Engineer: The target is 8-oxo-dGTP diphosphatase from Acidobacteriota: MKDKLGETMLLKQVVAAVIVRNGRVLICQRTERQAFALQWEFPGGKVEDGEDLAQALVRELSEELGINALVEQQITTVQHPYPEGGGLELHFFLVKEFAGEIENRIFREVRWEKREALDAESFLEADREVVRRIAESQDWLIDD

The starting antibody Fv, numbered sequentially along each chain, is: VH: EVTLKESGPALVKPTQTLTLTCTFSGFSLNKLLKGVGWIRQPPGKALEWLANIYSEDLKVYNPSLKNRLTISKDTSKNQVVLTMTNMDPVDTATYYCARARGLYFAVWGQGTMVTVSS VL: DIQMTQSPSSLSASVGDRVTITCLASEDLYRQLAWYQQKPGKAPKLLIYAASTLQSGVPSRFSGSGSGTDYTLTISSLQPEDFATYYCQQAVRAPLTFGGGTKVEIK

Co-folded model of the target and the binder:
């Protein structure tokens, strides 16, 4: 996207997974020693040069959780601008299937949480809009 | 109305253990990352964070003091207890408990003076 | 650990003046910064969190700004009750750290 978003405003590309199983979503807590300490997030990370979005997400989920995820459907894209310019563009993907067992490799805690129990205030600011949508929506994530 | 009150004041001797109780009202420890923190302030000096405890029993300590601090809660009594071992005159300060919202301190108790001297 | 440096350490100003206090962090805070007011003999009071969000009940003459490592508290028109010491605090990660304080004295 160019120049309202384009040539002079560069957004770092980030992928994140909304992993769902049995009516629950996987959420991850940052450690007390990381930036944004103790806040919750969806697992993911920055897209590296030469990757497409799905490749980046599969790599991040393997690194962070030790799983091989099937990444098919993008849910939404959220722009999180910084006040001084630049920002993040976050691509959220639905993940319903994966091979392997969830292993917490980098987080303080990883848990399966009911949609209704999600508290957007406890999440990273960039994730809060998606959290609210998940918490309020009955139809598109849990009951497929 | 949200309030917090620290036990004390206290006079302790060097090497003794300090125990402070924070009694609070007007809120419950029932949501993620809502909790109580302890902060101290030596006379005429800046604030120093000690520890937080959250509703989910998550405990976070200042690593410079970790071996000396224990924080716990009793939700039935609306109390949080801080224990600090091996007190030294440099630990003389006003000790505050405060309502933690994540890593911010939204409401503070009045503070209690702790004096450590022989 | 994130080091927080406030400046000035003290200042004197007249009622009605615009007062600016700065807080410099040793690393990016991602706007996770609070400002507290402490009057002599009293507990601190939260004024601003998340760099610029005013706490409920705080007068609108207080404002916060900044990003990255550089943050500012501004009092647009100083009042007699604003005589106090002001502290910044990073809320990014443990250990939580405070600035050294800025004492505001009214001329």
């Amino acid at each position: 996207m160019k120049d309202k978003l384009g040539e002079t405003m560069l957004l770092k590309q980030v992928v994140a997974a909304v992993i769902v199983r049995n009516g629950r979503v996987l959420i991850c807590q940052r450690t007390e020693r990381q930036a944004f300490a103790l806040q919750w997030e969806f697992p993911g990370g920055k897209v590296e040069d030469g990757e497409d979005l799905a490749q980046a997400l599969v790599r991040e989920l393997s690194e962070e959780l030790g799983i091989n995820a099937l990444v098919e459907q993008q849910i939404t894209t959220v722009q999180h601008p910084y006040p001084e310019g630049g920002g993040l563009e976050l691509h959220f993907f639905l993940v319903k299937e994966f091979a392997g067992e969830i292993e917490n490799r980098i987080f303080r805690e990883v848990r399966w949480e009911k949609r209704e129990a999600l508290d957007a205030e406890s999440f990273l600011e960039a994730d809060r809009e998606v959290v609210r949508r998940i918490a309020e929506s009955q139809d598109w994530l849990i009951d497929d | 109305e949200v309030t917090l009150k620290e036990s004390g004041p206290a006079l302790v001797k060097p090497t003794q253990t300090l125990t402070l109780t924070c009694t609070f009202s007007g809120f419950s420890l029932n949501k993620l990352l809502k909790g109580v923190g302890w902060i101290r302030q030596p006379p005429g000096k800046a604030l120093e964070w000690l520890a937080n405890i959250y509703s989910e029993d998550l405990k976070v300590y200042n690593p410079s003091l970790k071996n000396r601090l224990t924080i716990s809660k009793d939700t039935s009594k609306n109390q949080v207890v801080l224990t600090m071992t091996n007190m030294d005159p440099v630990d003389t300060a006003t000790y505050y408990c405060a309502r933690a919202r994540g890593l911010y301190f939204a409401v503070w108790g009045q503070g209690t003076m702790v004096t450590v001297s022989s | 650990d994130i080091q927080m440096t406030q400046s000035p350490s003290s200042l004197s100003a007249s009622v009605g003046d615009r007062v600016t206090i700065t807080c410099l962090a040793s690393e990016d805070l991602y706007r996770q910064l609070a400002w507290y007011q402490q009057k002599p003999g009293k507990a601190p009071k939260l004024l601003i969190y998340a760099a610029s969000t005013l706490q409920s009940g705080v007068p609108s003459r207080f404002s916060g700004s900044g990003s990255g490592t550089d943050y500012t508290l501004t009092i647009s028109s100083l009042q007699p009750e604003d005589f106090a010491t002001y502290y910044c605090q990073q809320a990014v990660r443990a250990p939580l750290t405070f600035g050294g304080g800025t004492k505001v004295e009214i001329k």

Analyst: Every structure and binding outcome here is a prediction, with no experimental measurement behind it.

Engineer: Is the candidate with tryptophan in place of light Arg93 a stronger binder?

Analyst: No, it's predicted to be far weaker. In the parent sequence, this CDR-L3 arginine lies against target Arg33 and Gln34. With tryptophan, no reliable binding pose emerges. The arginine's charge or flexibility may matter here.

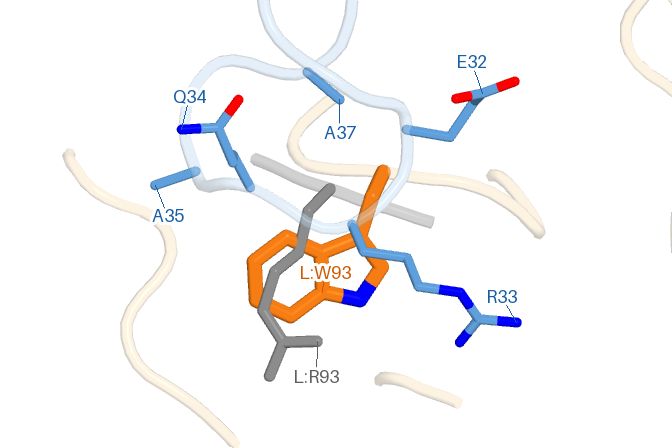
Tryptophan (orange) in place of light Arg93 (gray), with target residues including Arg33 and Gln34 in blue. Dashes in these pictures mark polar contacts in a single prediction; the text follows the consensus of the predictions, so the two can differ.

Engineer: Which direction does binding move with asparagine in place of heavy Lys31 and arginine in place of light Ala94?

Analyst: Sharply downward, by prediction. Heavy Lys31 in CDR-H1 only grazes target Asp119, while light Ala94 sits against target Glu32, their backbones hydrogen-bonded. Arginine might crowd that close approach, but the candidate's pose is uncertain and neither mutation is isolated.

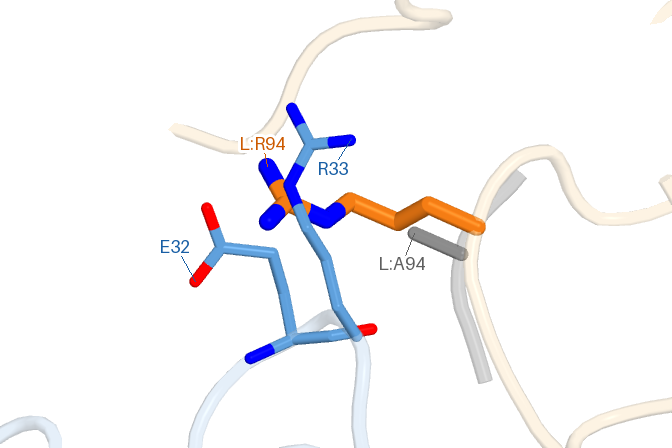
Arginine in place of light Ala94, overlaid on the parent pose beside target Glu32 and Arg33.

Engineer: Rate isoleucine in place of heavy Leu33, plus serine in place of light Ala94, as positive, negative, or null for affinity.

Analyst: Strongly negative, the prediction says. Heavy Leu33 in CDR-H1 contacts target Leu38 and Ser122. Isoleucine branches nearer the backbone, and serine adds a polar group beside target Glu32. Either could spoil the fit, and there is no dependable pose to show which.

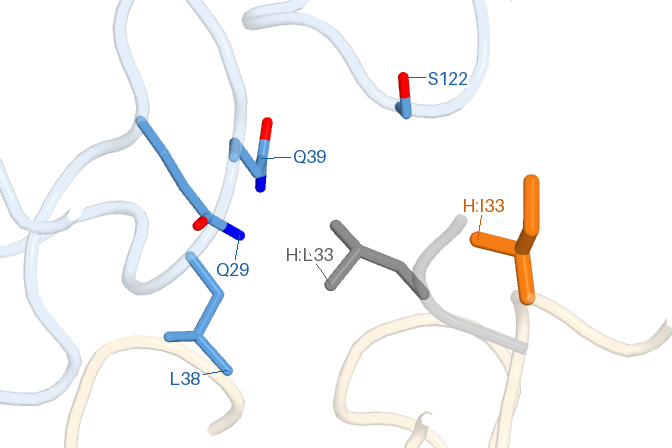
Isoleucine in place of heavy Leu33, overlaid on the parent pose near target Leu38 and Ser122.

Engineer: Does glutamate in place of light Arg31 make a stronger binder?

Analyst: No, a much weaker one is predicted, with no trustworthy pose. This CDR-L1 arginine rests on target Pro83. Glutamate shortens the side chain and reverses its charge, though a proline contact alone doesn't explain so large a loss.

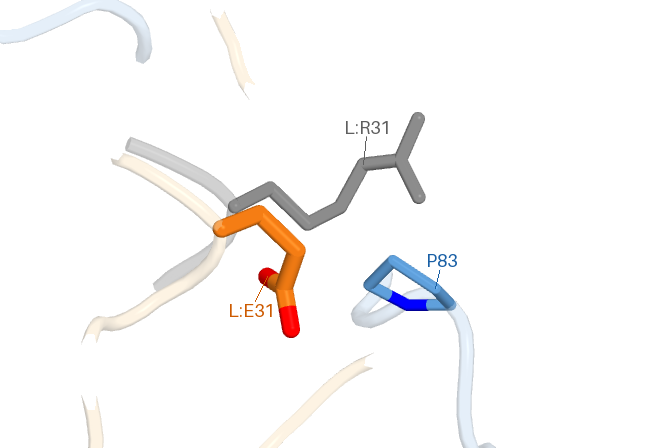
Glutamate in place of light Arg31, with target Pro83.

Engineer: Which way does binding go with tyrosine in place of heavy Leu58 and tryptophan in place of light Arg93?

Analyst: Steeply downward, as computed. Heavy Leu58 in CDR-H2 nestles against target Leu38 and Arg108, and the candidate's contacts are unresolved. The tryptophan is already damaging alone, so this says little about tyrosine.

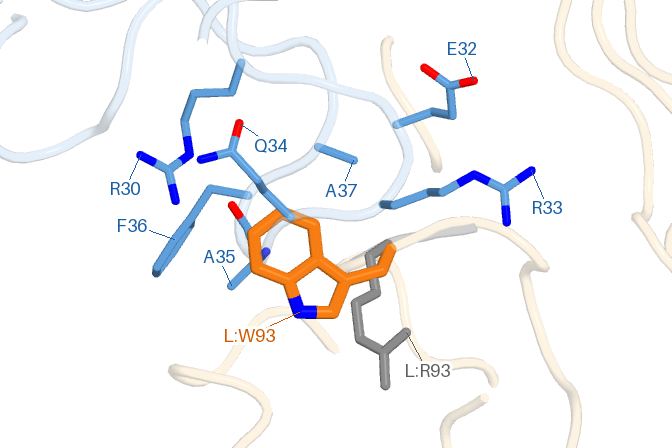
Tryptophan in place of light Arg93, overlaid on the parent pose near target Arg33 and Gln34.

Engineer: How do you rate threonine in place of heavy Glu56 with tryptophan in place of heavy Leu58?

Analyst: Very negative for predicted affinity. Heavy Glu56, also in CDR-H2, just brushes target Gln29. Losing its charge could hurt, as could forcing a large ring against target Leu38 and Arg108. The pose is too uncertain to say more.

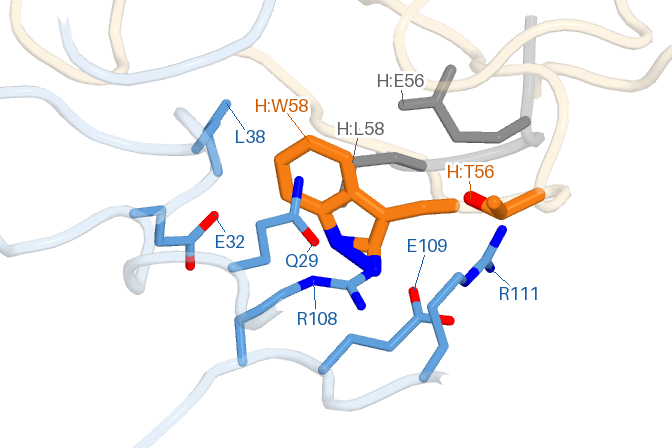
Threonine in place of heavy Glu56 and tryptophan in place of heavy Leu58, near target Gln29, Leu38 and Arg108.

Engineer: Is binding stronger with isoleucine in place of heavy Leu33 and lysine in place of heavy Arg101?

Analyst: No, it's expected to be far weaker. Heavy Arg101 in CDR-H3 forms a salt bridge with target Glu121. Lysine keeps the charge, and isoleucine keeps a hydrophobic group for target Leu38, yet no convincing pose results. Exact shape or reach probably matters at one or both positions.

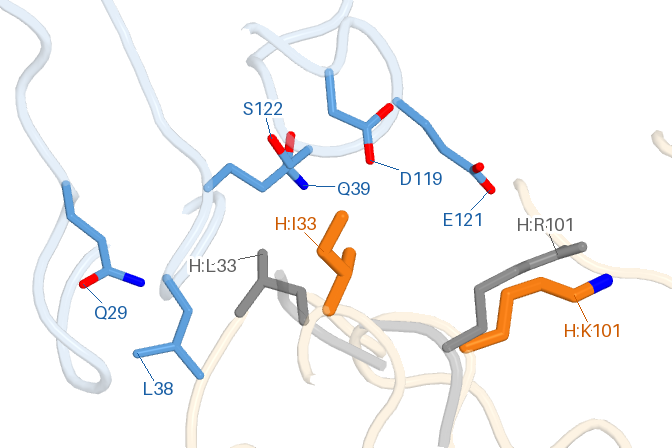
Isoleucine in place of heavy Leu33 and lysine in place of heavy Arg101, overlaid on the parent pose near target Leu38, Glu121 and Ser122.

Engineer: Where does binding move with alanine in place of heavy Leu58 and aspartate in place of light Arg93?

Analyst: Far downward in the prediction, so the starting design remains the parent sequence. Alanine removes most of the side chain that meets target Leu38 and Arg108, and aspartate brings negative charge near target Glu32. Both are plausible causes, but the antibody cannot be placed reliably.

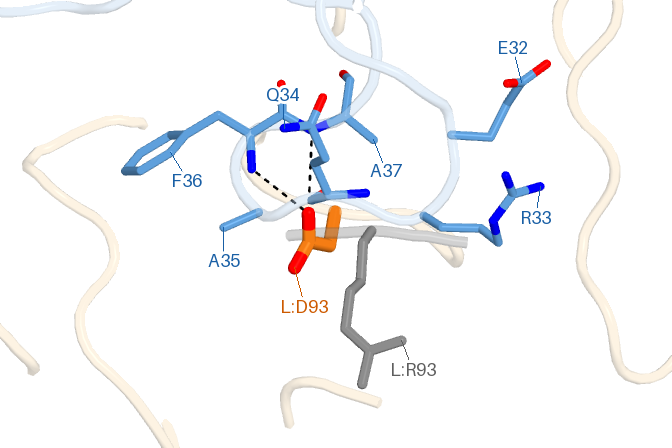
Aspartate in place of light Arg93, with target Glu32, Arg33 and Gln34.

Engineer: Rate leucine in place of heavy Phe105 together with asparagine in place of light Val92.

Analyst: Positive for predicted affinity, and this becomes the parent sequence. Light Val92 in CDR-L3 touches target Ala35 and makes backbone hydrogen bonds with target Phe36 and Ala37. Asparagine keeps these, and its amide adds a hydrogen bond to the backbone of target Phe36. Heavy position 105 in CDR-H3 has no persistent target contact either way, and heavy Arg101 loses its salt bridge to target Glu121. The new bond may explain the gain, but the leucine could contribute indirectly.

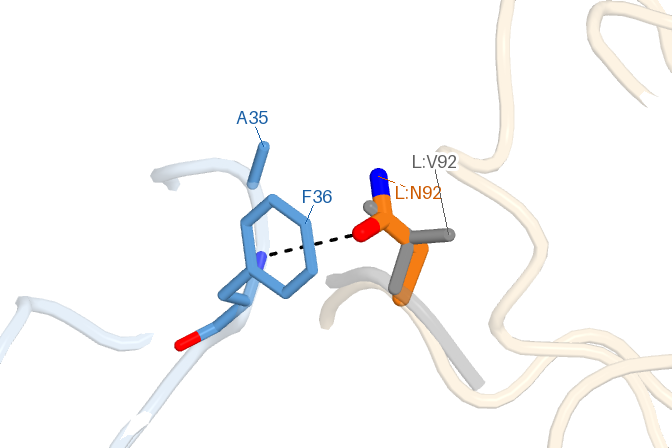
Asparagine in place of light Val92, with target Ala35 and Phe36.

Engineer: Is the candidate with lysine in place of heavy Gly102 and isoleucine in place of light Leu96 a stronger binder?

Analyst: Yes, stronger as modelled, and both mutations carry forward. The CDR-H3 glycine makes no lasting contact, whereas lysine reaches target Gln39, despite sitting near the like charge of target Arg128. Heavy Leu32 gains contact with target Ser122, and heavy Leu33 trades target Trp40 for Gln39. Light position 96 in CDR-L3 stays off the target. Added packing may outweigh the repulsion, though neither mutation earns the credit alone.

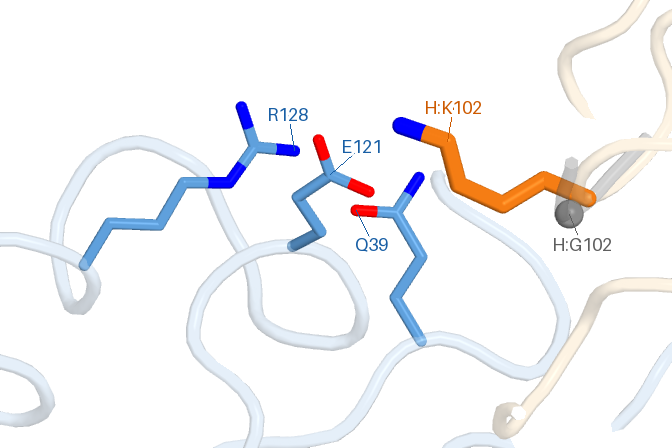
Lysine in place of heavy Gly102, with target Gln39, Glu121 and Arg128.

Engineer: Which direction does binding take with asparagine in place of heavy Glu56 and tyrosine in place of light Arg93?

Analyst: Downward, by prediction. Tyrosine keeps the arginine's contacts with target Arg33 and Gln34. Heavy Glu56 has no regular contact in this parent sequence, while asparagine skims target Arg111. Heavy Leu32 also leaves target Ser122. Either mutation could be responsible.

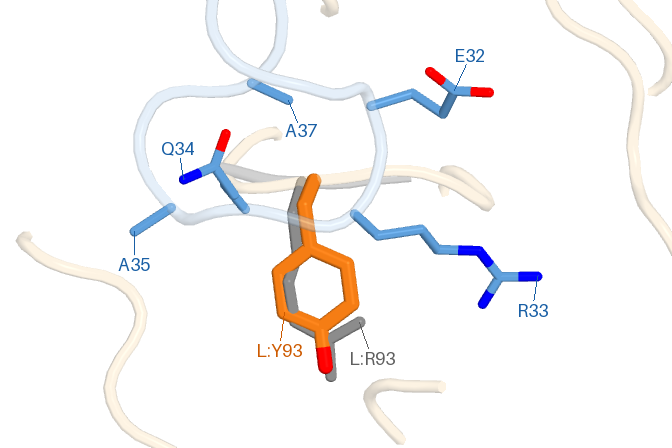
Tyrosine in place of light Arg93, with target Arg33 and Gln34.

Engineer: Rate asparagine in place of heavy Glu56 on its own.

Analyst: Negative for computed affinity. Asparagine makes only glancing contact with target Glu109 and Arg111, which doesn't explain the drop. Glutamate may offer a longer-range attraction to target Arg108 and Arg111 that a neutral side chain lacks.

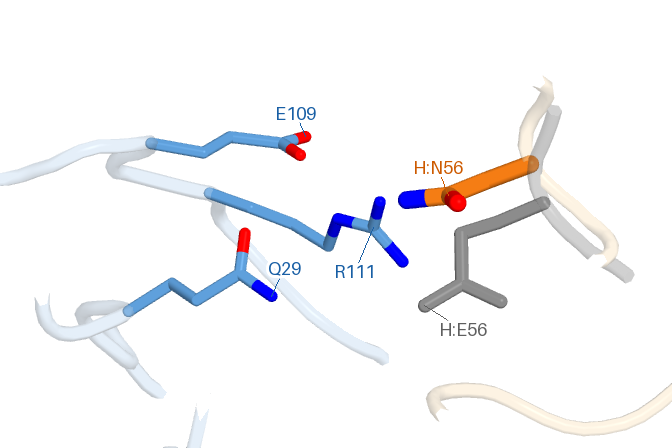
Asparagine in place of heavy Glu56, with target Gln29, Glu109 and Arg111.

Engineer: Does asparagine in place of heavy Glu56, with aspartate in place of light Ser52, give a stronger binder?

Analyst: No, it's predicted to be weaker than the parent sequence. Asparagine again grazes target Arg111. Light position 52 in CDR-L2 doesn't engage the target before or after, and light Ser67 loses contact with target Glu84. The aspartate evidently doesn't make up for the asparagine.

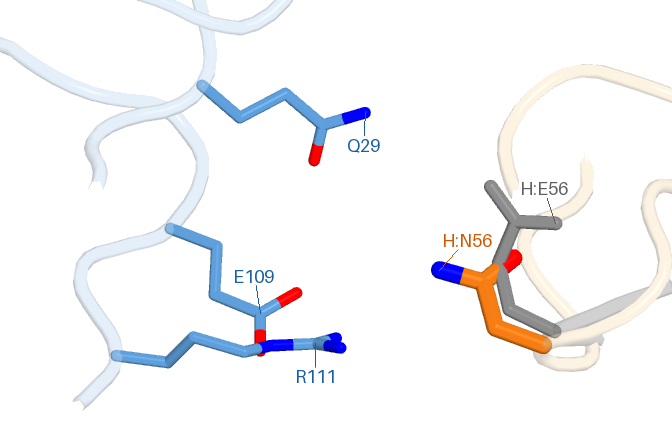
Asparagine in place of heavy Glu56, near target Gln29, Glu109 and Arg111.

Engineer: Which way does binding move with isoleucine in place of heavy Lys34?

Analyst: Downward, as modelled. This CDR-H1 lysine touches target Glu121 only lightly in the parent sequence, though they form a salt bridge in the starting design. Isoleucine holds no contact. Heavy Leu32, heavy Leu33 and light Ser67 also come away from target Ser122, Gln39 and Glu84, respectively. The positive charge may help seat the antibody.

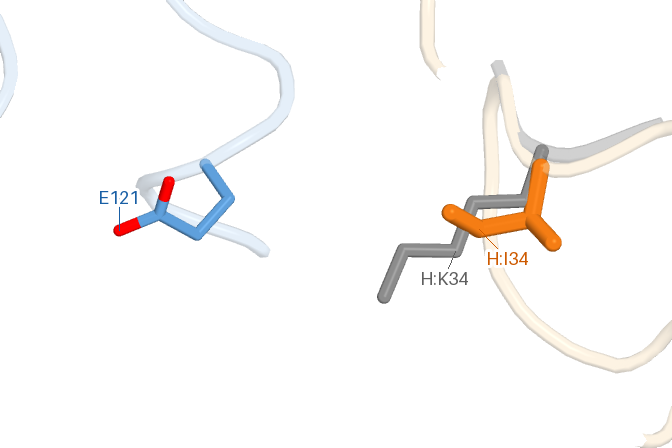
Isoleucine in place of heavy Lys34, with target Glu121.

Engineer: Rate serine in place of light Pro95 as positive, negative, or null.

Analyst: Positive for predicted affinity, and it is kept. Neither residue holds a target contact from this CDR-L3 position. However, neighbouring light Ala94 now meets target Leu38, and heavy Lys102 hydrogen-bonds to the backbone of target Glu121. Heavy Leu32, Leu33 and Tyr54 lose contact with target Ser122, Gln39 and Leu38, respectively. Removing proline's rigid ring may let the loop and interface settle differently.

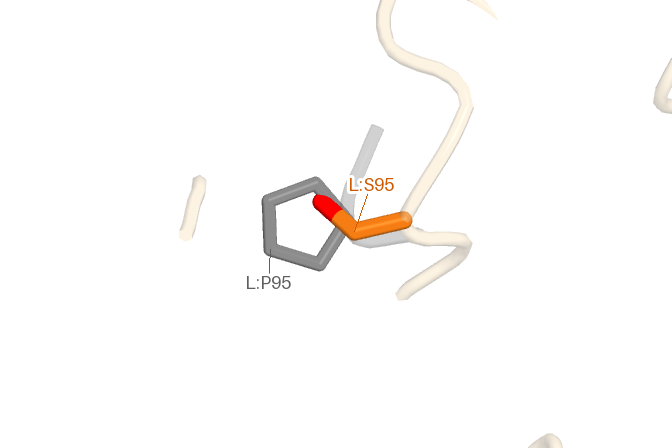
Serine in place of light Pro95, with no target residue close enough to show.

Engineer: Which design is best overall?

Analyst: That last candidate, predicted to bind far better than the start. It carries heavy Lys102 and Leu105 with light Asn92, Ser95 and Ile96: VH: EVTLKESGPALVKPTQTLTLTCTFSGFSLNKLLKGVGWIRQPPGKALEWLANIYSEDLKVYNPSLKNRLTISKDTSKNQVVLTMTNMDPVDTATYYCARARKLYLAVWGQGTMVTVSS VL: DIQMTQSPSSLSASVGDRVTITCLASEDLYRQLAWYQQKPGKAPKLLIYAASTLQSGVPSRFSGSGSGTDYTLTISSLQPEDFATYYCQQANRASITFGGGTKVEIK

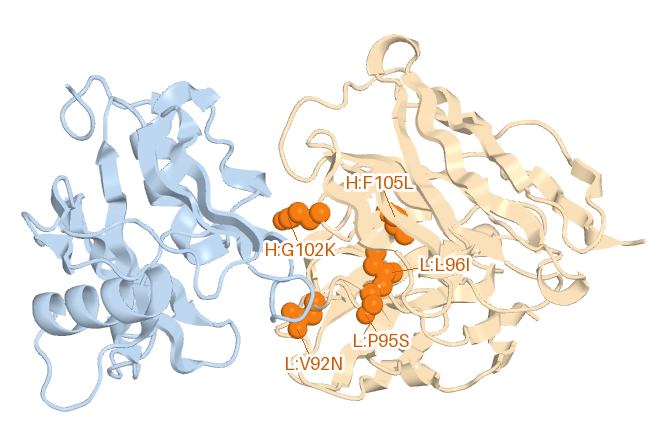
The final complex, with the target pale blue, the binder pale orange and side chains that differ from the start as orange spheres.

Engineer: What does this target want from a binder?

Analyst: The predictions favor a close fit along the target loop from Glu32 to Ala37. Small light Ala94 and polar light Asn92 hydrogen-bond to its backbone, while light Tyr30 and Gln32 cover target Phe36. Heavy Leu32, Leu33 and Leu58 supply hydrophobic packing around target Leu38 and Trp40. Target Glu121 suits positive side chains, with salt bridges from heavy Lys34 and Arg101 in the final model and a bond to its backbone from heavy Lys102. Serine is favored over proline at light position 95.

Single mutations argue against glutamate at light 31, tryptophan at light 93, isoleucine at heavy 34 and asparagine at heavy 56. Each removes or reverses a charge, so even charged residues with little direct contact look worth keeping. Reshaping heavy Leu33, heavy Leu58 or light Ala94 also looks risky, though that evidence comes only from paired mutations.